Shaping an antibody Fv against Wag31

This site on Wag31, a cell wall synthesis protein from Mycobacteriaceae, poses a mixed chemical problem: nonpolar patches lie among charged helical side chains, beside a loop that presents a histidine and polar backbone groups. A binder must cover such a surface while making up for the water it displaces. All structures and outcomes here are computed predictions, with no binding measured.

Target sequence: MTAEDVRSTEFSKPPLGKRGYDKKSVDDFLALVARRLDGRGHLGPDDVRTIVFPKPPMFQRGYDEDEVDRLLDAVVATLER

Starting design: VH: QVQLVQSGAEVKKPGASVKVSCKAFGYTFTSHFIHWVRQAPGQGLEWVGWIDPKSGETNYAQKFQGRVTMTRDTSISTAYMELSRLRSDDTAVYYCARRTIYGIALGIWGQGTMVTVSS VL: DIQMTQSPSSVSASVGDRVTIACRASESIYLYLNWYQQRPGKAPQLLIYANSNLQSGVPSRFSGSGSGTDFTLTINSLQPEDFATYYCQQGFSSPLTFGGGTKLEIK

The two are predicted to dock like this:
Amino acid sequence: MTAEDVRSTEFSKPPLGKRGYDKKSVDDFLALVARRLDGRGHLGPDDVRTIVFPKPPMFQRGYDEDEVDRLLDAVVATLER
Amino acid sequence: QVQLVQSGAEVKKPGASVKVSCKAFGYTFTSHFIHWVRQAPGQGLEWVGWIDPKSGETNYAQKFQGRVTMTRDTSISTAYMELSRLRSDDTAVYYCARRTIYGIALGIWGQGTMVTVSS
Amino acid sequence: DIQMTQSPSSVSASVGDRVTIACRASESIYLYLNWYQQRPGKAPQLLIYANSNLQSGVPSRFSGSGSGTDFTLTINSLQPEDFATYYCQQGFSSPLTFGGGTKLEIK
């Protein structure tokens, strides 16, 4: 997985009845992930495993949690190689 | 208790080398990068580099490239920073630090190791 | 490299005062700005991580705000134990870089 793979990933809205992860929080963290994948960061695999995203502001829907989680799992696998 | 414990103060002459140790307690040593930060007397904080204890991968600030070597011994949960060809302006307190469990900030610091370089 | 410019370099204040310390990055660091407190003779201690999150055990009179390039540490109702040096630090890109520090002194 490369920094460009991370930058180009788009996420769906969560299923009906779920709020998902806050978009800004995810976008900011993925910028940090991309920096690490470009070799200019300090993020380790445990940092990615333990990140917690807040719910979006009231009356807003965020990113689909499963899609974000799957991307982060791929990042962890890449950082552990 | 998560803790980093560093080796004692060192006095060195210009041209010598110093090796500072940082022993980790209370967590899985290989799970988190160890950062090294120094502070000259009366001065601010300067990042030296990091080591990934799992892989041994390192990343050094350009200023120290060629003079610093970071290593670790996973069997005793200890990281090391060696600085060679010492100069008087290398006189500083050297800290090891680990990122917090919240990810991106240096939340756990060793007590510091004073390295004095004088002729 | 991302340069961190911290201001003021020192401030003189009284117990009970409100103090604001500024930190500016030479390029966007998103929210990845951390604040540290250092008392004389001690290692730095993390106060605020990722712009606005208080580290465990840090009093609520400390707060962080900002984004991108401009960040602020605010201390409301200063206490005697708050007289120390404060550093900002970007955690976005290697090399990690610190501001020059702000020494907070009792008036």

Numbering is sequential along each chain. Binder residues are marked VH or VL. Each variant is made from, and compared with, the baseline, meaning the best design so far.

What follows from F to I at position 33 of VH, where the ring rests against target H42, L43 and G44?

Result: The prediction is essentially unchanged, and the baseline stays. VH I33 only grazes H42, which loses some contact with VH H35 and R99 but gains VH W47 and W50. VH Y102 also reaches target I51. These gains may offset the losses.

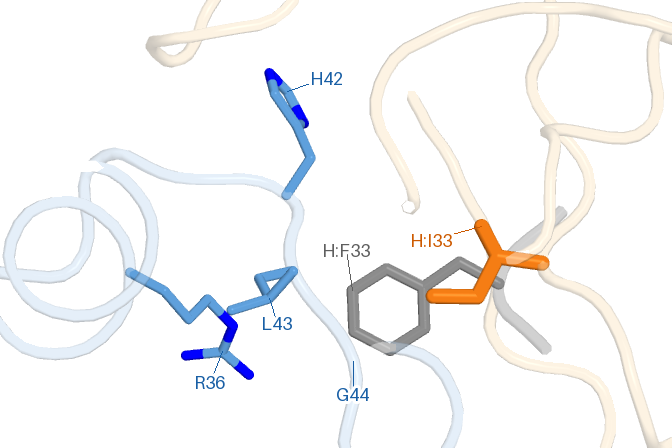
VH F to I at position 33 near target R36, H42, L43 and G44, with the old side chain gray, the new orange and target residues blue. Each close-up shows one of several predicted models, with close polar atoms joined by dashes; only those that persist from model to model count as bonds in the text.

VH F33 and VL L96 both touch target H42, while VL S93 hydrogen bonds to target R35 and the R40 backbone. What about F to M at VH position 33, S to I at VL position 93 and L to E at VL position 96?

Result: A large predicted loss, with no reliable placement of the binder. Burying a glutamate may be costly, but the substitutions cannot be separated.

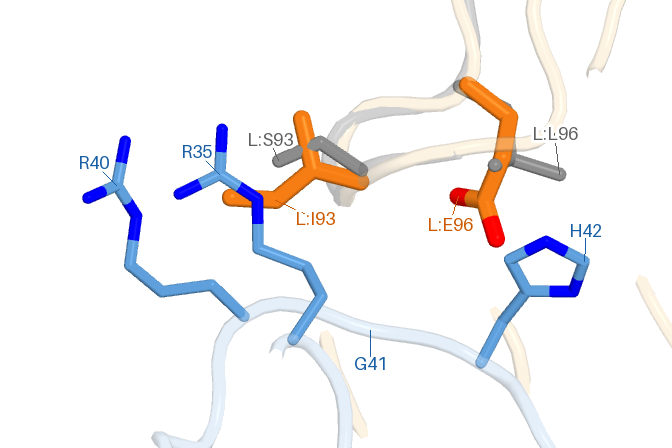
VL S93 to I and L96 to E, overlaid on the baseline pose, near target R35, R40 and H42.

VH S31 grazes target D46. VL Y32 hydrogen bonds to the backbone of target D28 and F29, and VL F92 covers target A31, L32 and R35. How do S to N at VH position 31, Y to W at VL position 32 and F to H at VL position 92 fare together?

Result: The modelled interface deteriorates sharply, and its geometry becomes uncertain. Changing both rings probably disturbs their fit against the helix.

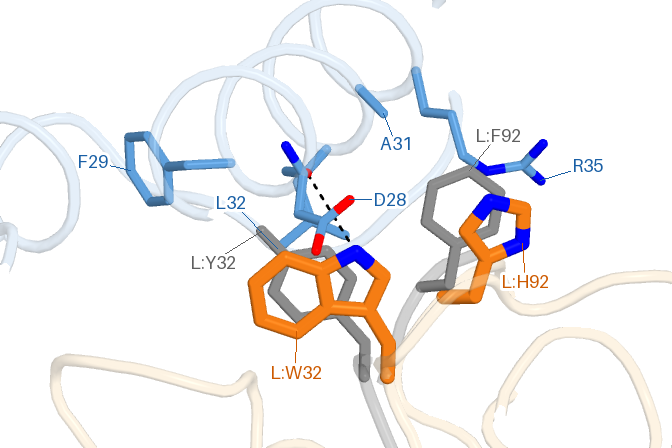
VL Y32 to W and F92 to H near target D28, F29, L32 and R35.

What does S to G at position 93 of VL do alone, given that this serine bonds to target R35 and R40?

Result: The variant comes out far behind in the prediction, without a dependable pose. Glycine removes the hydroxyl and may loosen the CDR-L3 loop.

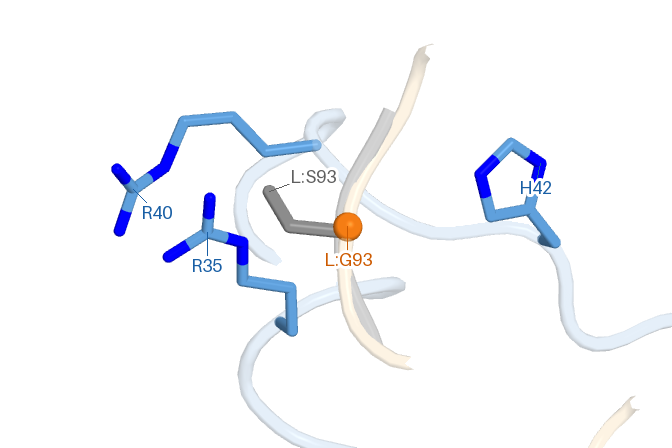
VL S93 to G near target R35, R40 and H42.

In CDR-L1, VL Y30 lies against target D28 and A31. What happens with Y to N at position 30?

Result: This is expected to be a much weaker binder, and its contacts cannot be assigned. Asparagine probably cannot reproduce the ring's fit on the helix.

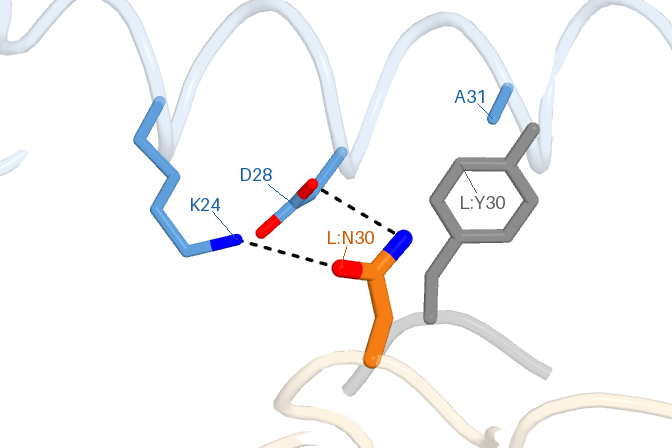
VL Y30 to N near target K24, D28 and A31.

How does F to Q at position 92 of VL fare, where the ring covers target A31, L32 and R35?

Result: The predicted loss is large, and the binder's position is unresolved. A flexible polar amide seems a poor match for this patch of hydrocarbon.

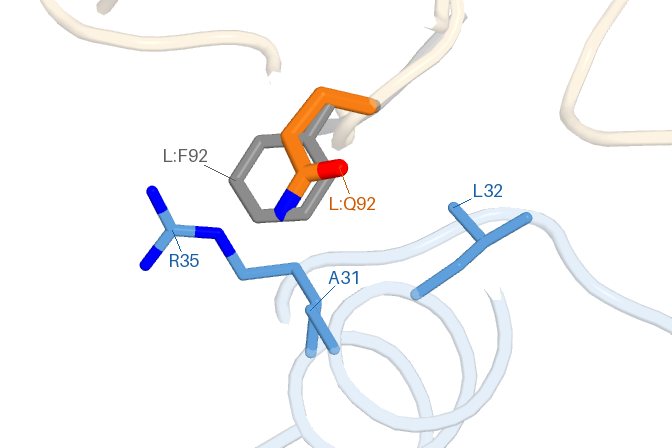
VL F92 to Q, overlaid on the baseline pose, near target A31, L32 and R35.

VL Y30 and F92 meet the helix around target A31, and VL S94 bonds to the backbone of target R40 and G41. What comes of Y to W at position 30, F to L at position 92 and S to Q at position 94?

Result: The combination falls far behind in the prediction. With no trustworthy pose, the loss cannot be traced to any one substitution.

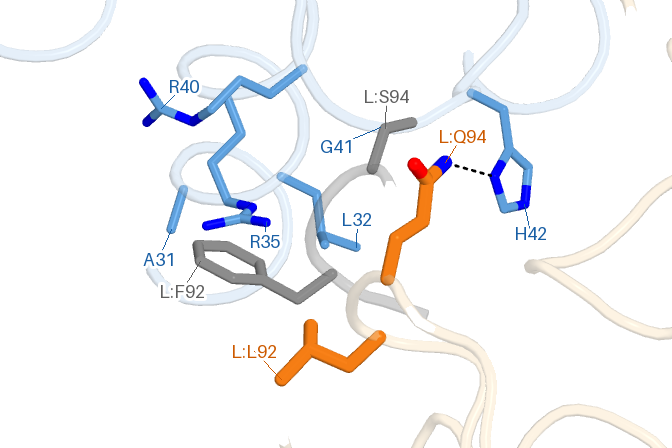
VL F92 to L and S94 to Q near target L32, R35, R40 and G41.

What about F to W at position 92 of VL, over target A31, L32 and R35?

Result: A much weaker binder is expected, with no settled placement. Since glutamine also loses, this patch appears to select phenylalanine's size and shape as well as its nonpolar character.

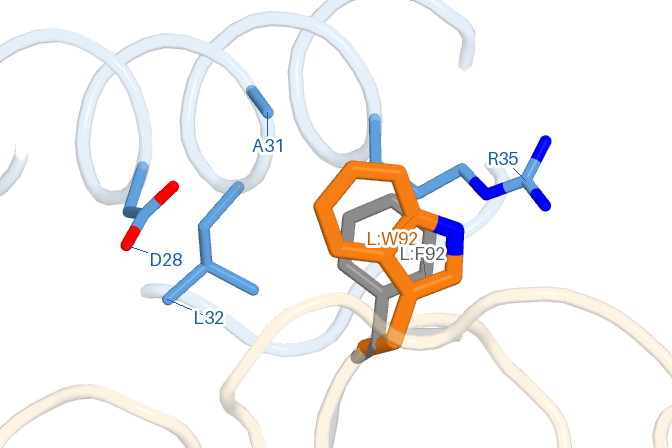
VL F92 to W, overlaid on the baseline pose, near target A31, L32 and R35.

The VL G91 backbone bonds to target H42, beside VL F92 on the target helix and VL S94 on the target loop. What follows from G to M at position 91, F to W at position 92 and S to Q at position 94?

Result: The modelled interface deteriorates badly, leaving the contacts uncertain. VL W92, damaging by itself, could be explanation enough.

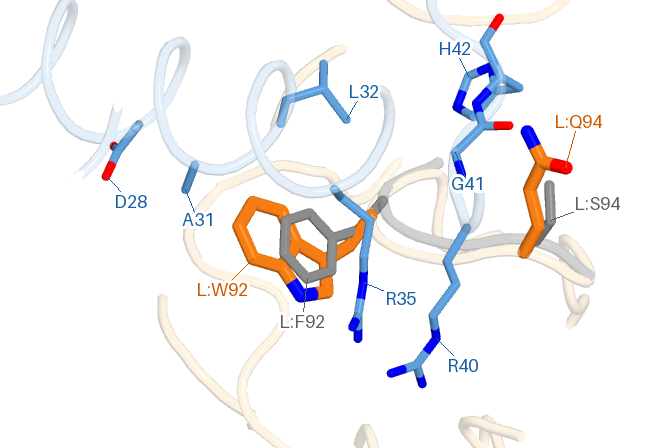
VL F92 to W and S94 to Q, overlaid on the baseline pose, near target L32, R35, R40 and G41.

What does G to S at position 91 of VL do, where the backbone bonds to target H42?

Result: A predicted gain, and VL S91 joins the baseline. The same hydrogen bond persists, so contacts do not explain the change. Serine may restrain the loop more than glycine does.

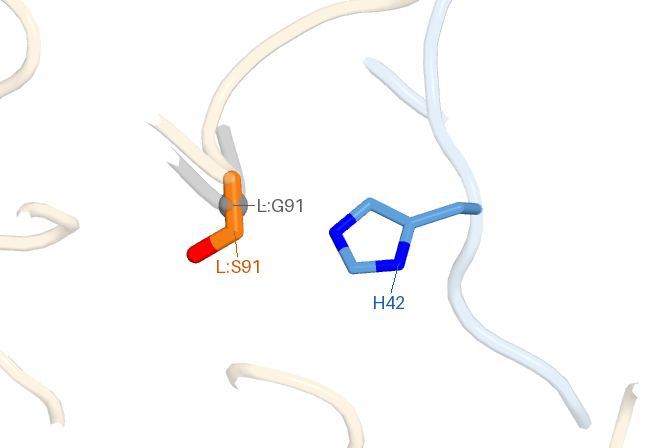
VL G91 to S beside target H42.

VH T100 has no lasting target contact, VL L31 touches target D28, and VL S94 meets target R40 and G41. How do T to N at VH position 100, L to K at VL position 31 and S to T at VL position 94 fare?

Result: The modelled interface improves, and all three are carried forward. VH N100 still lacks steady contact. VL K31 lies against D28, where its positive charge may help. VL T94 keeps the backbone pairing with R40, moves its side-chain hydrogen bond from the backbone of G41 to that of R40, and touches both. No single substitution can be credited.

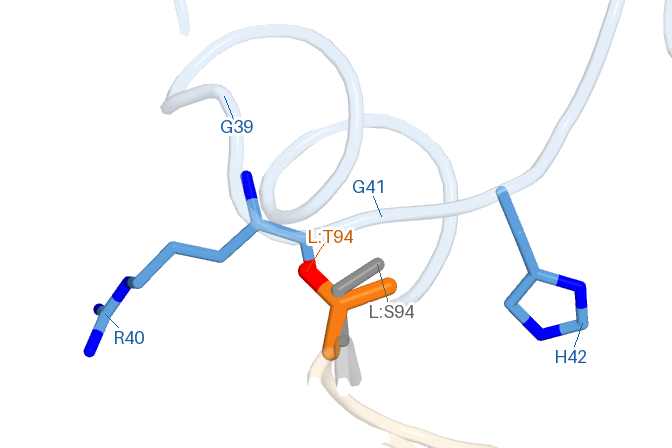
VL S94 to T near target G39, R40, G41 and H42.

VL S93 now touches target R35 and bonds to the R40 backbone. What happens with S to W at position 93?

Result: A large predicted loss. Tryptophan still touches R35 but lacks serine's hydrogen bond, and the salt bridge from VL E27 to R35 disappears. New links from VL D1 and T94 to R40 apparently cannot compensate. Taken with glycine, this suggests a need for a small hydroxyl side chain.

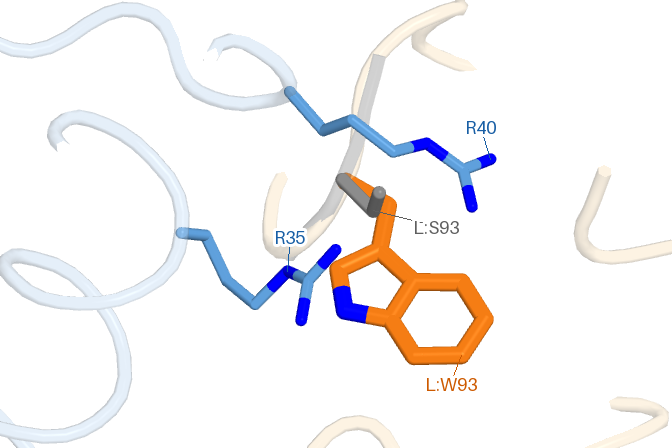
VL S93 to W near target R35 and R40.

What does Y to W at position 30 of VL do alone, with the tyrosine now resting on target A31?

Result: It comes out far behind in the prediction. The binder shifts, and tryptophan merely brushes target F29. As asparagine also loses, tyrosine's particular shape probably matters.

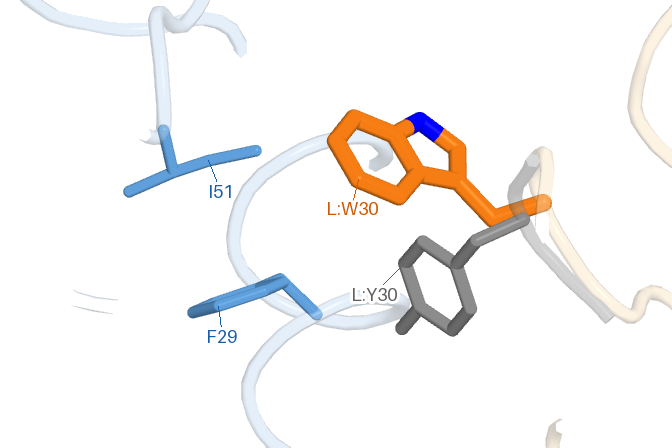
VL Y30 to W near target F29 and I51, with the old binder overlaid on the new pose.

In CDR-H3, VH R99 touches target H42, hydrogen bonds to its side chain and backbone, and forms a salt bridge with target D47. What follows from R to L at position 99?

Result: This is expected to be a stronger binder and becomes the baseline. Leucine gives up those polar bonds but stays against H42, and VH W50 gains contact with target R36. Arginine's bonds may not have repaid the cost of stripping water from its charge.

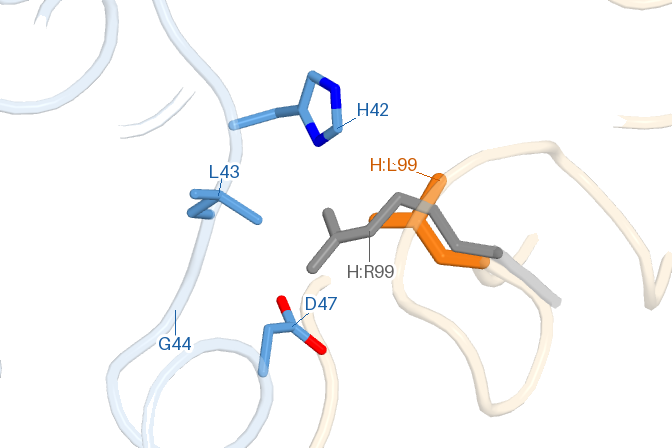
VH R99 to L near target H42, L43, G44 and D47.

VH E57 forms a salt bridge with target R36, while VL S91 and S93 bond to target H42 and R40, respectively. What about E to D at VH position 57, S to G at VL position 91 and S to R at VL position 93?

Result: The modelled interface deteriorates greatly, with no clear pose. The variant shortens an acid, undoes an earlier gain and puts positive charge near target arginines; any of these may contribute.

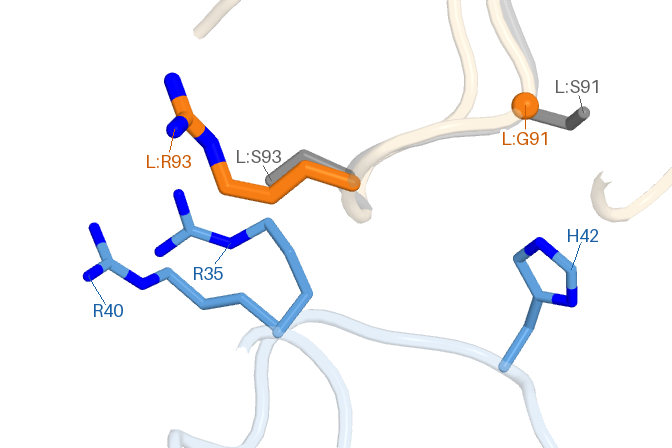
VL S93 to R and S91 to G, overlaid on the baseline pose, near target R35, R40 and H42.

The best design carries VH L99 and N100 with VL K31, S91 and T94. It is predicted to bind much more strongly than the start, through a confidently modelled interface.

Final design: VH: QVQLVQSGAEVKKPGASVKVSCKAFGYTFTSHFIHWVRQAPGQGLEWVGWIDPKSGETNYAQKFQGRVTMTRDTSISTAYMELSRLRSDDTAVYYCARLNIYGIALGIWGQGTMVTVSS VL: DIQMTQSPSSVSASVGDRVTIACRASESIYKYLNWYQQRPGKAPQLLIYANSNLQSGVPSRFSGSGSGTDFTLTINSLQPEDFATYYCQQSFSTPLTFGGGTKLEIK

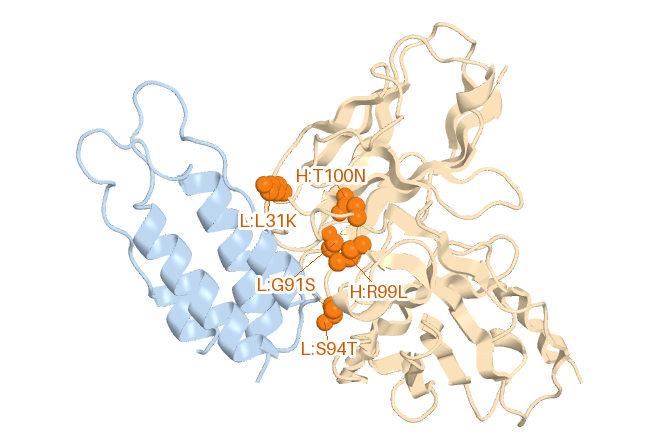
The final complex, with the target pale blue, the binder pale orange and side chains that differ from the start as orange spheres.

On the target helix, the predictions favor closely fitted rings: VL Y30 on A31, VL F92 across A31, L32 and R35, and VL Y32, never varied alone, on D28 and L32. Along the target loop from R40 to H42, they favor small hydroxyl residues at VL positions 91, 93 and 94, bonding through backbone or side chain.

Around target H42, they favor largely nonpolar packing from VH F33, H35, W50 and L99 and VL L96, with isoleucine tolerated at VH position 33. Complementary charges remain nearby, with VH E57 at target R36 and VL K31 at target D28. The predictions argue against tryptophan at VL positions 30, 92 and 93, amides replacing the rings at VL positions 30 and 92, and glycine in place of serine at VL positions 91 and 93.